Scientist: The target is a MarR family transcriptional regulator from Aliiroseovarius: MTGANWPGRTQKESLGFLSQVLARRVDEAMKKQLAGLDLDFRFFMTLMQLLAQDGQSQRELGSKLNLPEYQVSRNLDAMANGGLIERRTNPSSRRTTQVFLTIKGRTLAEKLPPLITDLNDRFLSVLTRDERVMLIKMLQRILSLTD

The starting design is this minibinder: SKTFLERLAALFVSGDSQRGLFQFFLFYLALTGSSKPSKKEKVAAFQEATEIFSKVARERERERERE

Predicted complex (target, then binder):
Amino acid sequence: MTGANWPGRTQKESLGFLSQVLARRVDEAMKKQLAGLDLDFRFFMTLMQLLAQDGQSQRELGSKLNLPEYQVSRNLDAMANGGLIERRTNPSSRRTTQVFLTIKGRTLAEKLPPLITDLNDRFLSVLTRDERVMLIKMLQRILSLTD
Amino acid sequence: SKTFLERLAALFVSGDSQRGLFQFFLFYLALTGSSKPSKKEKVAAFQEATEIFSKVARERERERERE
């Protein structure tokens, strides 16, 4: 019995498949972490922005998070109802309404950077520095060819 | 370079905007950060990733409007 030539082009070997699997696994890990904090993912991104720069305007948040104004307003309403943020409205313009973390909101936001570390360790710690450099180089070549 | 990071971000723009941004941020941090980034470094990386991602997302929206 001779050794068979195995097909070398299974779905598991495609970049498209591997990228989708990686994205799904990151998403699943993130959902699990946030469930442990009883935190909606949509509030996570706003909390990170305010942790970086408290007092941002509603317009700034929408621009940075690439969200339409109505969705920013809806998210902020929900966060305010949950006691995570407060607004200080400029009477002359709603777009200059500033958003601040409450004590409860800041306490929750401070738990988020360690989650990011845990996610990175789970998915990338298996790679050496040299392997990460090589991965970057390979992605650069692939992405340049698609442009 | 910034062009490479913009091309990487483009891979994540087609889906849910917030999930795509977060996924790009994790790749950005892993590819550009130290092996044990501080809280301050993680927060700064998040700000840079949001700027890159939102620029690419706006450019993609303009391209779709022309089609």

How does it sit?

Colleague: It has three helices and no reliably predicted position on the target. Every structure and binding effect we discuss is computed, not measured.

Scientist: Does valine in place of the binder's Thr50, in helix 3, weaken or strengthen the grip?

Colleague: Neither, the predicted grip is essentially unchanged. Valine rests against the target's Lys64, but the start remains the working design.

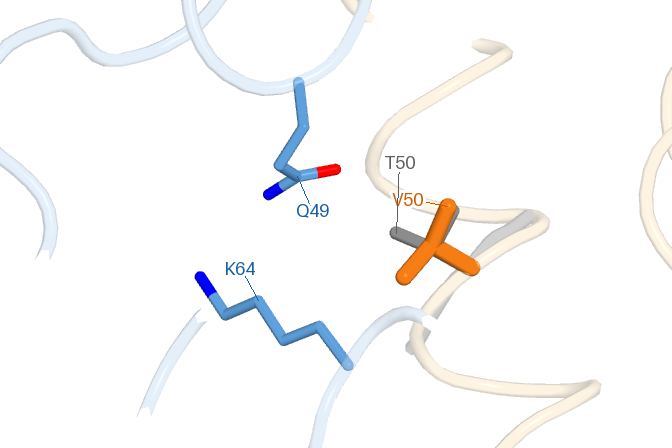
Valine in place of Thr50 near Gln49 and Lys64, with the old side chain gray, the new orange and target residues blue. Each close-up shows one of several predicted models, with close polar atoms joined by dashes; the description keeps to bonds found in a majority of the models.

Scientist: Would proline in place of Ser17 in helix 2, with threonine in place of Ser38 in a loop, mature affinity?

Colleague: No, predicted affinity stays flat, and the binder's position is still uncertain.

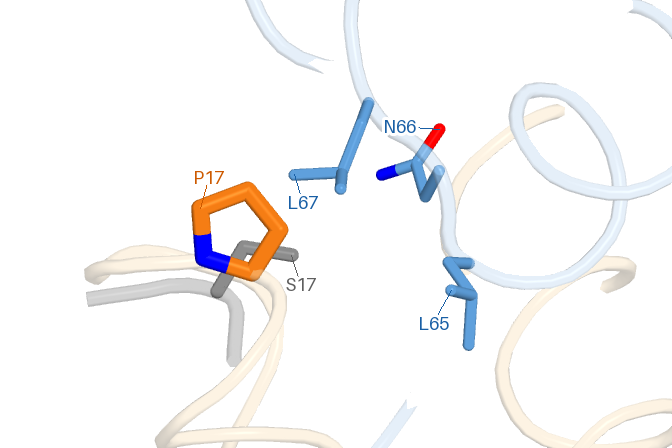
Proline in place of Ser17, with target Leu65, Asn66 and Leu67.

Scientist: Is methionine in place of Leu31, in helix 2, likely to gain or lose affinity?

Colleague: Likely neither. One nonpolar side chain replaces another, and no dependable pose emerges.

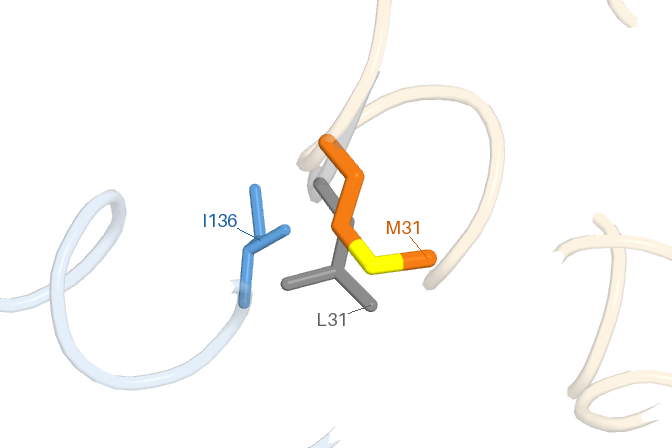
Methionine in place of Leu31, with target Ile136.

Scientist: Can I order isoleucine in place of Phe25, in the same helix, without losing binding?

Colleague: Predicted binding holds steady, though the placement stays unresolved.

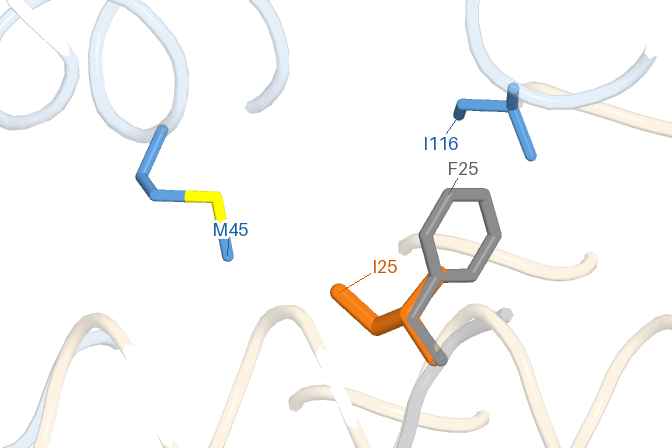
Isoleucine in place of Phe25, with target Met45 and Ile116.

Scientist: What does tyrosine in place of Thr50 do to the grip?

Colleague: It weakens it in the prediction. Since valine is tolerated, the ring may be too bulky, but there is no trustworthy pose to confirm that.

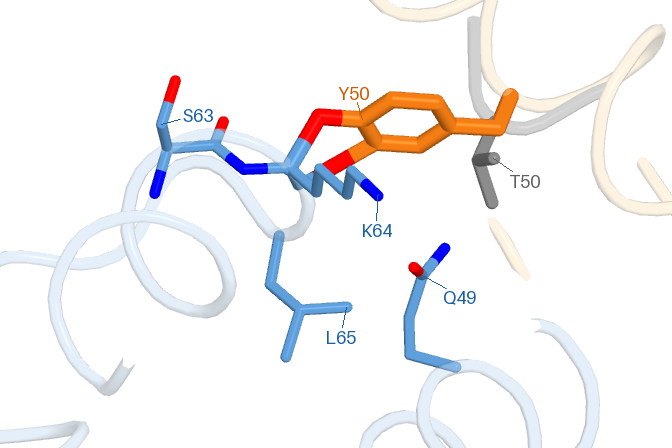
Tyrosine in place of Thr50, with target Gln49, Ser63, Lys64 and Leu65.

Scientist: Is methionine in place of Leu21, in helix 2, an affinity-maturing change?

Colleague: Yes, predicted affinity rises greatly, and this becomes the working design. The binder now has a defined pose, with Met21 against the target's Met45 and Leu65. Its flexible, unbranched side chain probably fits that nonpolar patch better than leucine's fork.

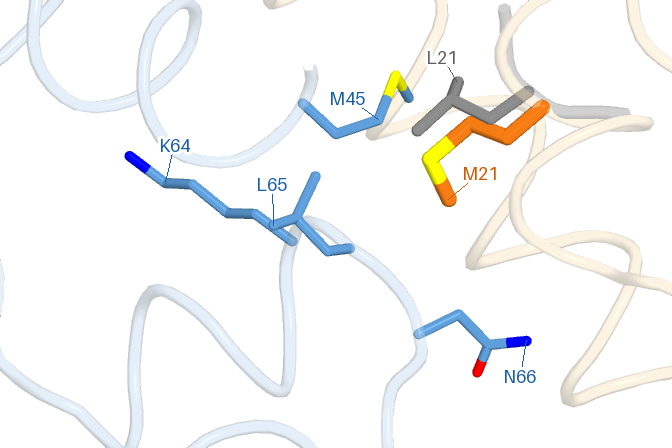
Methionine in place of Leu21, with target Met45 and Leu65.

Scientist: The binder's Phe46, in helix 3, lies against the target's Met45, Met48 and Gln49. Would tyrosine there gain or lose affinity?

Colleague: It is likely to lose a great deal, and the pose becomes uncertain again. The added hydroxyl may be costly to bury beside two methionines.

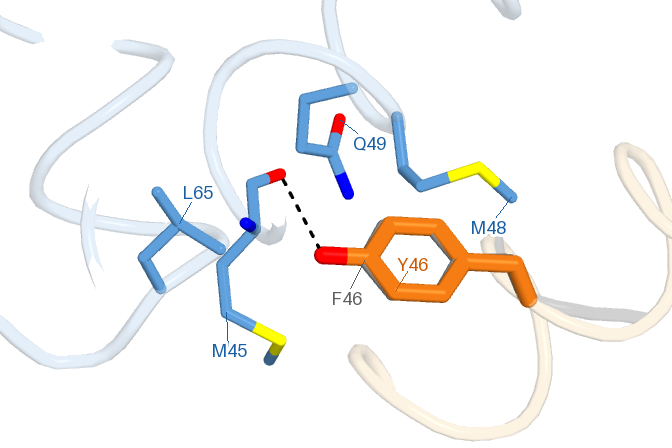
Tyrosine in place of Phe46, with target Met45, Met48 and Gln49.

Scientist: Leu26, in helix 2, grazes the target's Val26, Ile116, Leu119 and Asn120. Can I safely order isoleucine there?

Colleague: Yes, binding is expected to hold. Isoleucine and the binder's Phe22 both settle against the target's Val26, without a clear benefit, so Leu26 stays.

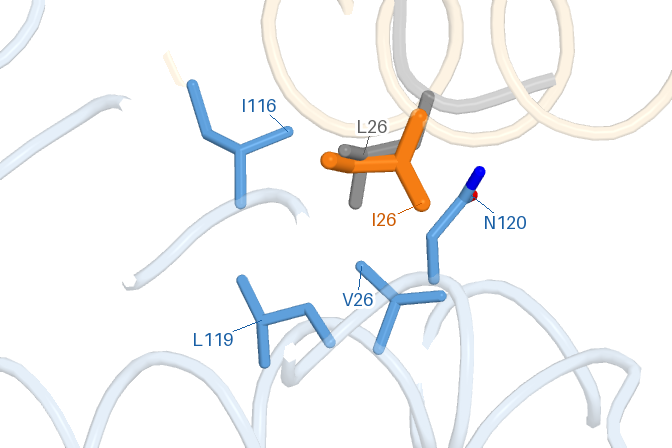
Isoleucine in place of Leu26, with target Val26, Ile116, Leu119 and Asn120.

Scientist: Gln23, in helix 2, contacts the target's Ala23 and hydrogen-bonds to its Asp27. Does asparagine there weaken or strengthen the grip?

Colleague: Neither, as modelled. The shorter amide loses the bond and only brushes target Ala23 and Val26, while the binder's Arg19 gains contact with Phe41. That bond seems dispensable.

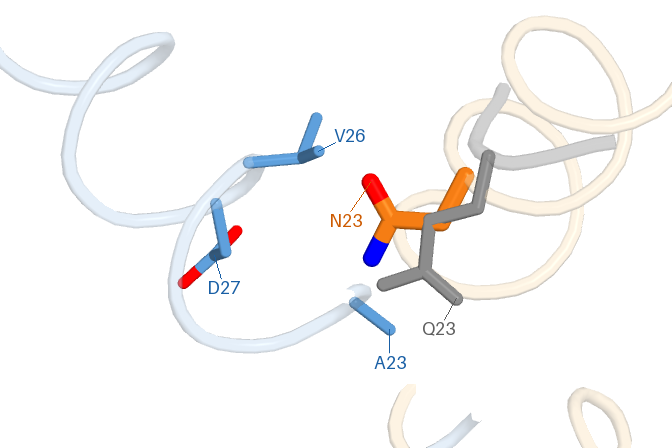
Asparagine in place of Gln23, with target Ala23, Val26 and Asp27.

Scientist: In helix 1, Arg7 skims the target's Leu143 and Leu145, and Leu8 skims Leu143. Would asparagine in place of Arg7, with phenylalanine in place of Leu8, mature affinity?

Colleague: No, computed affinity stays flat. Asparagine meets Leu145, but the ring makes only glancing contact with target Leu139, Leu143 and Leu145, probably burying little.

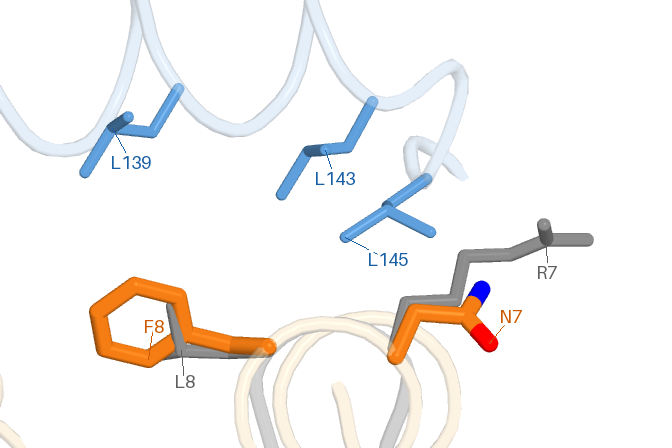
Asparagine in place of Arg7 and phenylalanine in place of Leu8, with target Leu139, Leu143 and Leu145.

Scientist: How about methionine in place of Arg7, with asparagine in place of Ala57, a helix 3 residue just reaching the target's Asn66? Gain or loss?

Colleague: A likely loss. Methionine finds no lasting partner, and asparagine still just reaches Asn66. These contacts don't show which change is responsible.

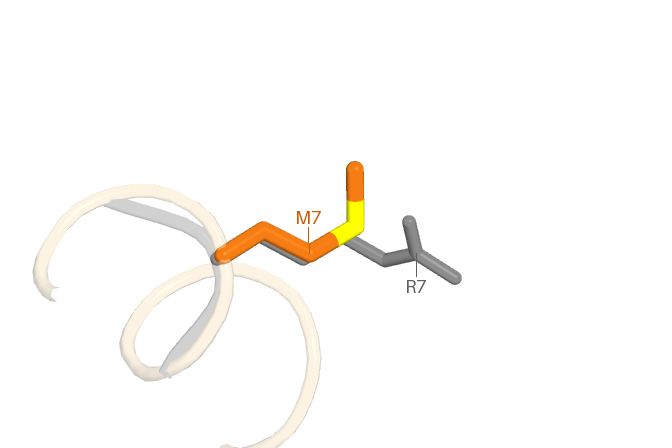
Methionine in place of Arg7, with the old binder laid onto the new pose and no target residue near enough to draw.

Scientist: Lys42, in helix 3, lies against the target's Pro113 and Ile116, hydrogen-bonding to Thr117 and the Pro113 backbone. Can I order valine there without losing binding?

Colleague: Yes, predicted binding improves, and Val42 joins Met21 in the working design. Both bonds go, but the packing remains, and the binder's Pro37 gains contact with Thr117. Perhaps those bonds don't repay the cost of holding a charge against a largely nonpolar surface.

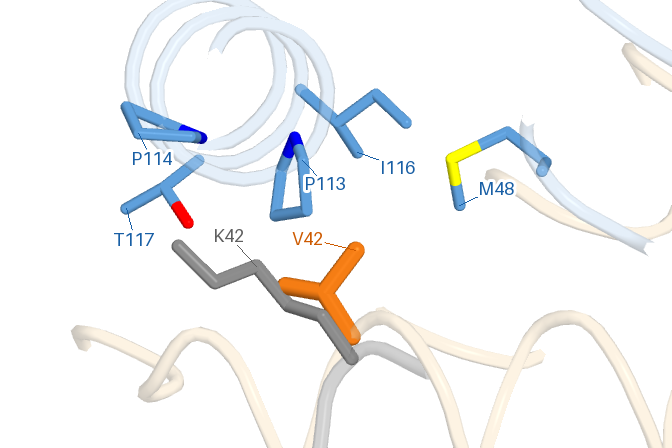
Valine in place of Lys42, with target Pro113, Ile116 and Thr117.

Scientist: And does isoleucine in place of that Val42 alter the grip?

Colleague: The predicted grip is essentially unchanged, so valine stays. Isoleucine covers the same target pair, Pro113 and Ile116. The binder's Pro37 leaves Thr117, while its Gln18 meets Phe41. Either branched side chain seems adequate.

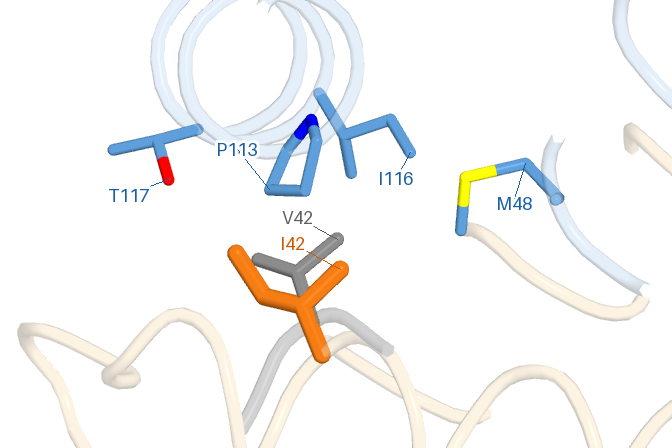
Isoleucine in place of Val42, with target Pro113, Ile116 and Thr117.

Scientist: Phe46 keeps its three partners, and Thr50 hydrogen-bonds to the target's Gln49. Would tyrosine in place of Phe46, with serine in place of Thr50, mature affinity?

Colleague: No, it erodes predicted affinity sharply. Serine keeps the bond, and tyrosine keeps the packing and adds a bond to the target's Met45 backbone. However, the binder's Gln18 loses its bond to the Leu65 backbone. Tyrosine is the likelier cause, given its effect alone, though serine may contribute.

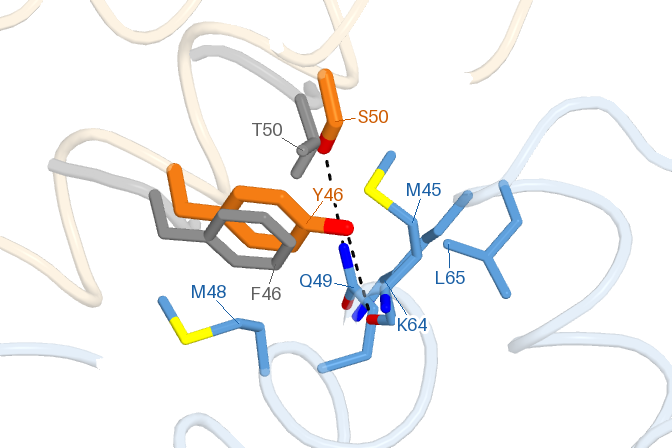
Tyrosine in place of Phe46 and serine in place of Thr50, with target Met45, Met48 and Gln49.

Scientist: Arg19, in helix 2, forms a salt bridge with the target's Asp27 but sits near its Lys31. Would serine there gain or lose affinity?

Colleague: Likely neither. Serine only brushes target Phe41, and the binder's Phe4 and Leu8 slip off Leu143. Losing an attraction and a repulsion together may roughly cancel.

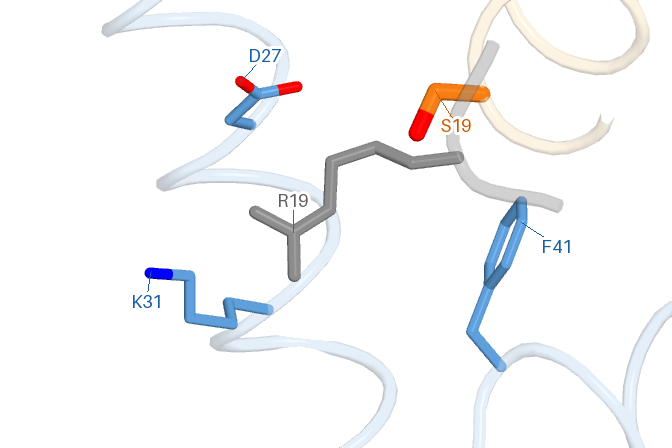
Serine in place of Arg19, with target Asp27, Lys31 and Phe41.

Scientist: Lys39, in helix 3, rests on the target's Pro113 and Pro114. Can I safely order glutamate there, with tyrosine in place of Phe46?

Colleague: No, binding likely drops. Glutamate keeps only Pro113, and tyrosine again bonds to the Met45 backbone. The binder's Val43 loses Leu51, while its Leu29 gains Asn120. Tyrosine's extra bond apparently doesn't compensate, and glutamate's own effect can't be separated.

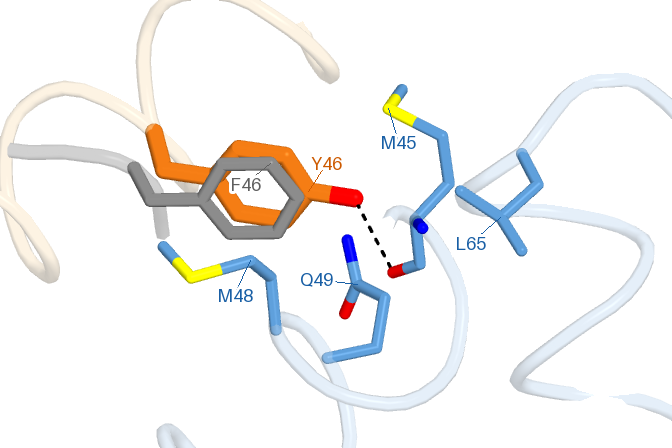
Tyrosine in place of Phe46, with target Met45, Met48, Gln49 and Leu65.

Scientist: In helix 3, Val43 contacts the target's Leu51 and Ala52, and Ser54 hydrogen-bonds to its Lys64 backbone. What do isoleucine in place of Val43 and alanine in place of Ser54 do to the grip?

Colleague: They strengthen it in the prediction, and both enter the working design. Isoleucine keeps those partners and also reaches Pro113. Alanine gives up the bond, lightly touching target Ser63, Lys64 and Asn66. Fuller nonpolar packing may explain the gain, but neither change is tested alone.

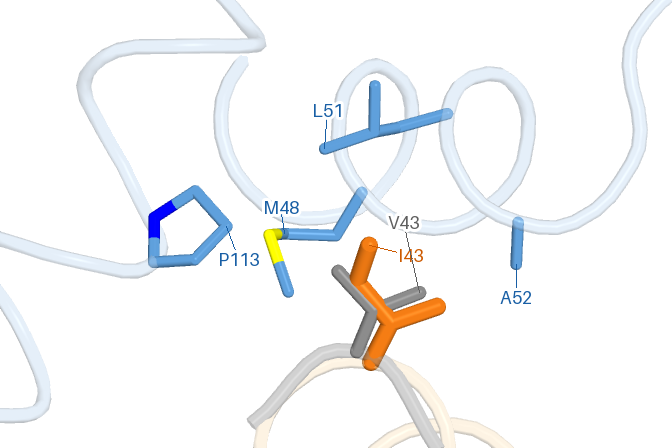
Isoleucine in place of Val43, with target Leu51, Ala52 and Pro113.

Scientist: Arg7 now forms a salt bridge with the target's Asp147, and Ala30, in helix 2, grazes its Asn120, Leu124 and Ile136. Would alanine in place of Arg7, with phenylalanine in place of Ala30, mature affinity?

Colleague: No, predicted affinity stays flat, so neither is kept. Alanine merely skims target Leu143 and Leu145. The ring meets Leu124, Leu127, Arg132 and Leu135, and the binder's Phe22 and Leu26 gain Ile116. The added packing may offset the lost salt bridge.

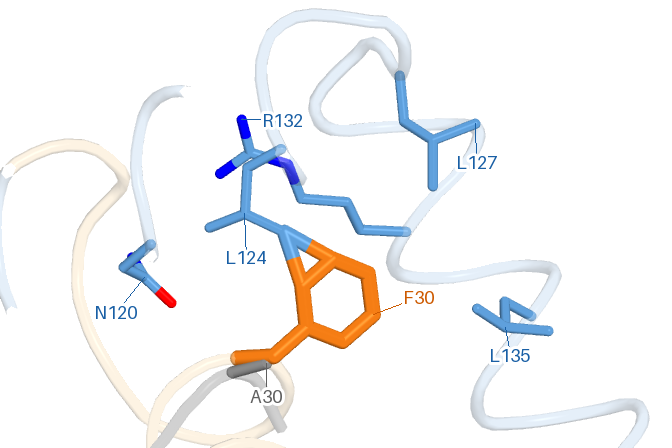
Phenylalanine in place of Ala30, with target Leu124, Leu127, Arg132 and Leu135.

Scientist: Which design is best overall?

Colleague: The one with Met21, Val42, Ile43 and Ala54, which has a confident interface and far better predicted binding than the start: SKTFLERLAALFVSGDSQRGMFQFFLFYLALTGSSKPSKKEVIAAFQEATEIFAKVARERERERERE

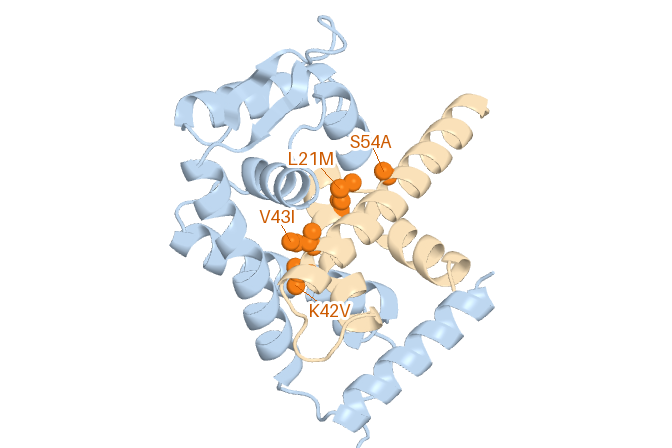
The final complex, with the target pale blue, the binder pale orange and side chains differing from the start as orange spheres.

Scientist: So what does this target want from a binder?

Colleague: The predictions favor closely fitted nonpolar side chains. Around the target's Met45, that means methionine at binder position 21 and phenylalanine at 46, with the binder's Phe22 also touching Met30, Phe41 and Phe44. Against the target's Pro113 and Ile116, they favor valine or isoleucine at 42. Isoleucine at 43, spanning Leu51, Ala52 and Pro113, is favored when paired with alanine at 54.

The binder's Phe4, Phe25 and Phe27 extend the packing, and its Arg7, Arg19 and Lys39 form salt bridges, though the one from Arg19 appears expendable. The predictions argue against tyrosine at 46, lysine at 42 and, less certainly, a bulky ring at 50. Here, an extra hydrogen bond is no assurance of better predicted binding.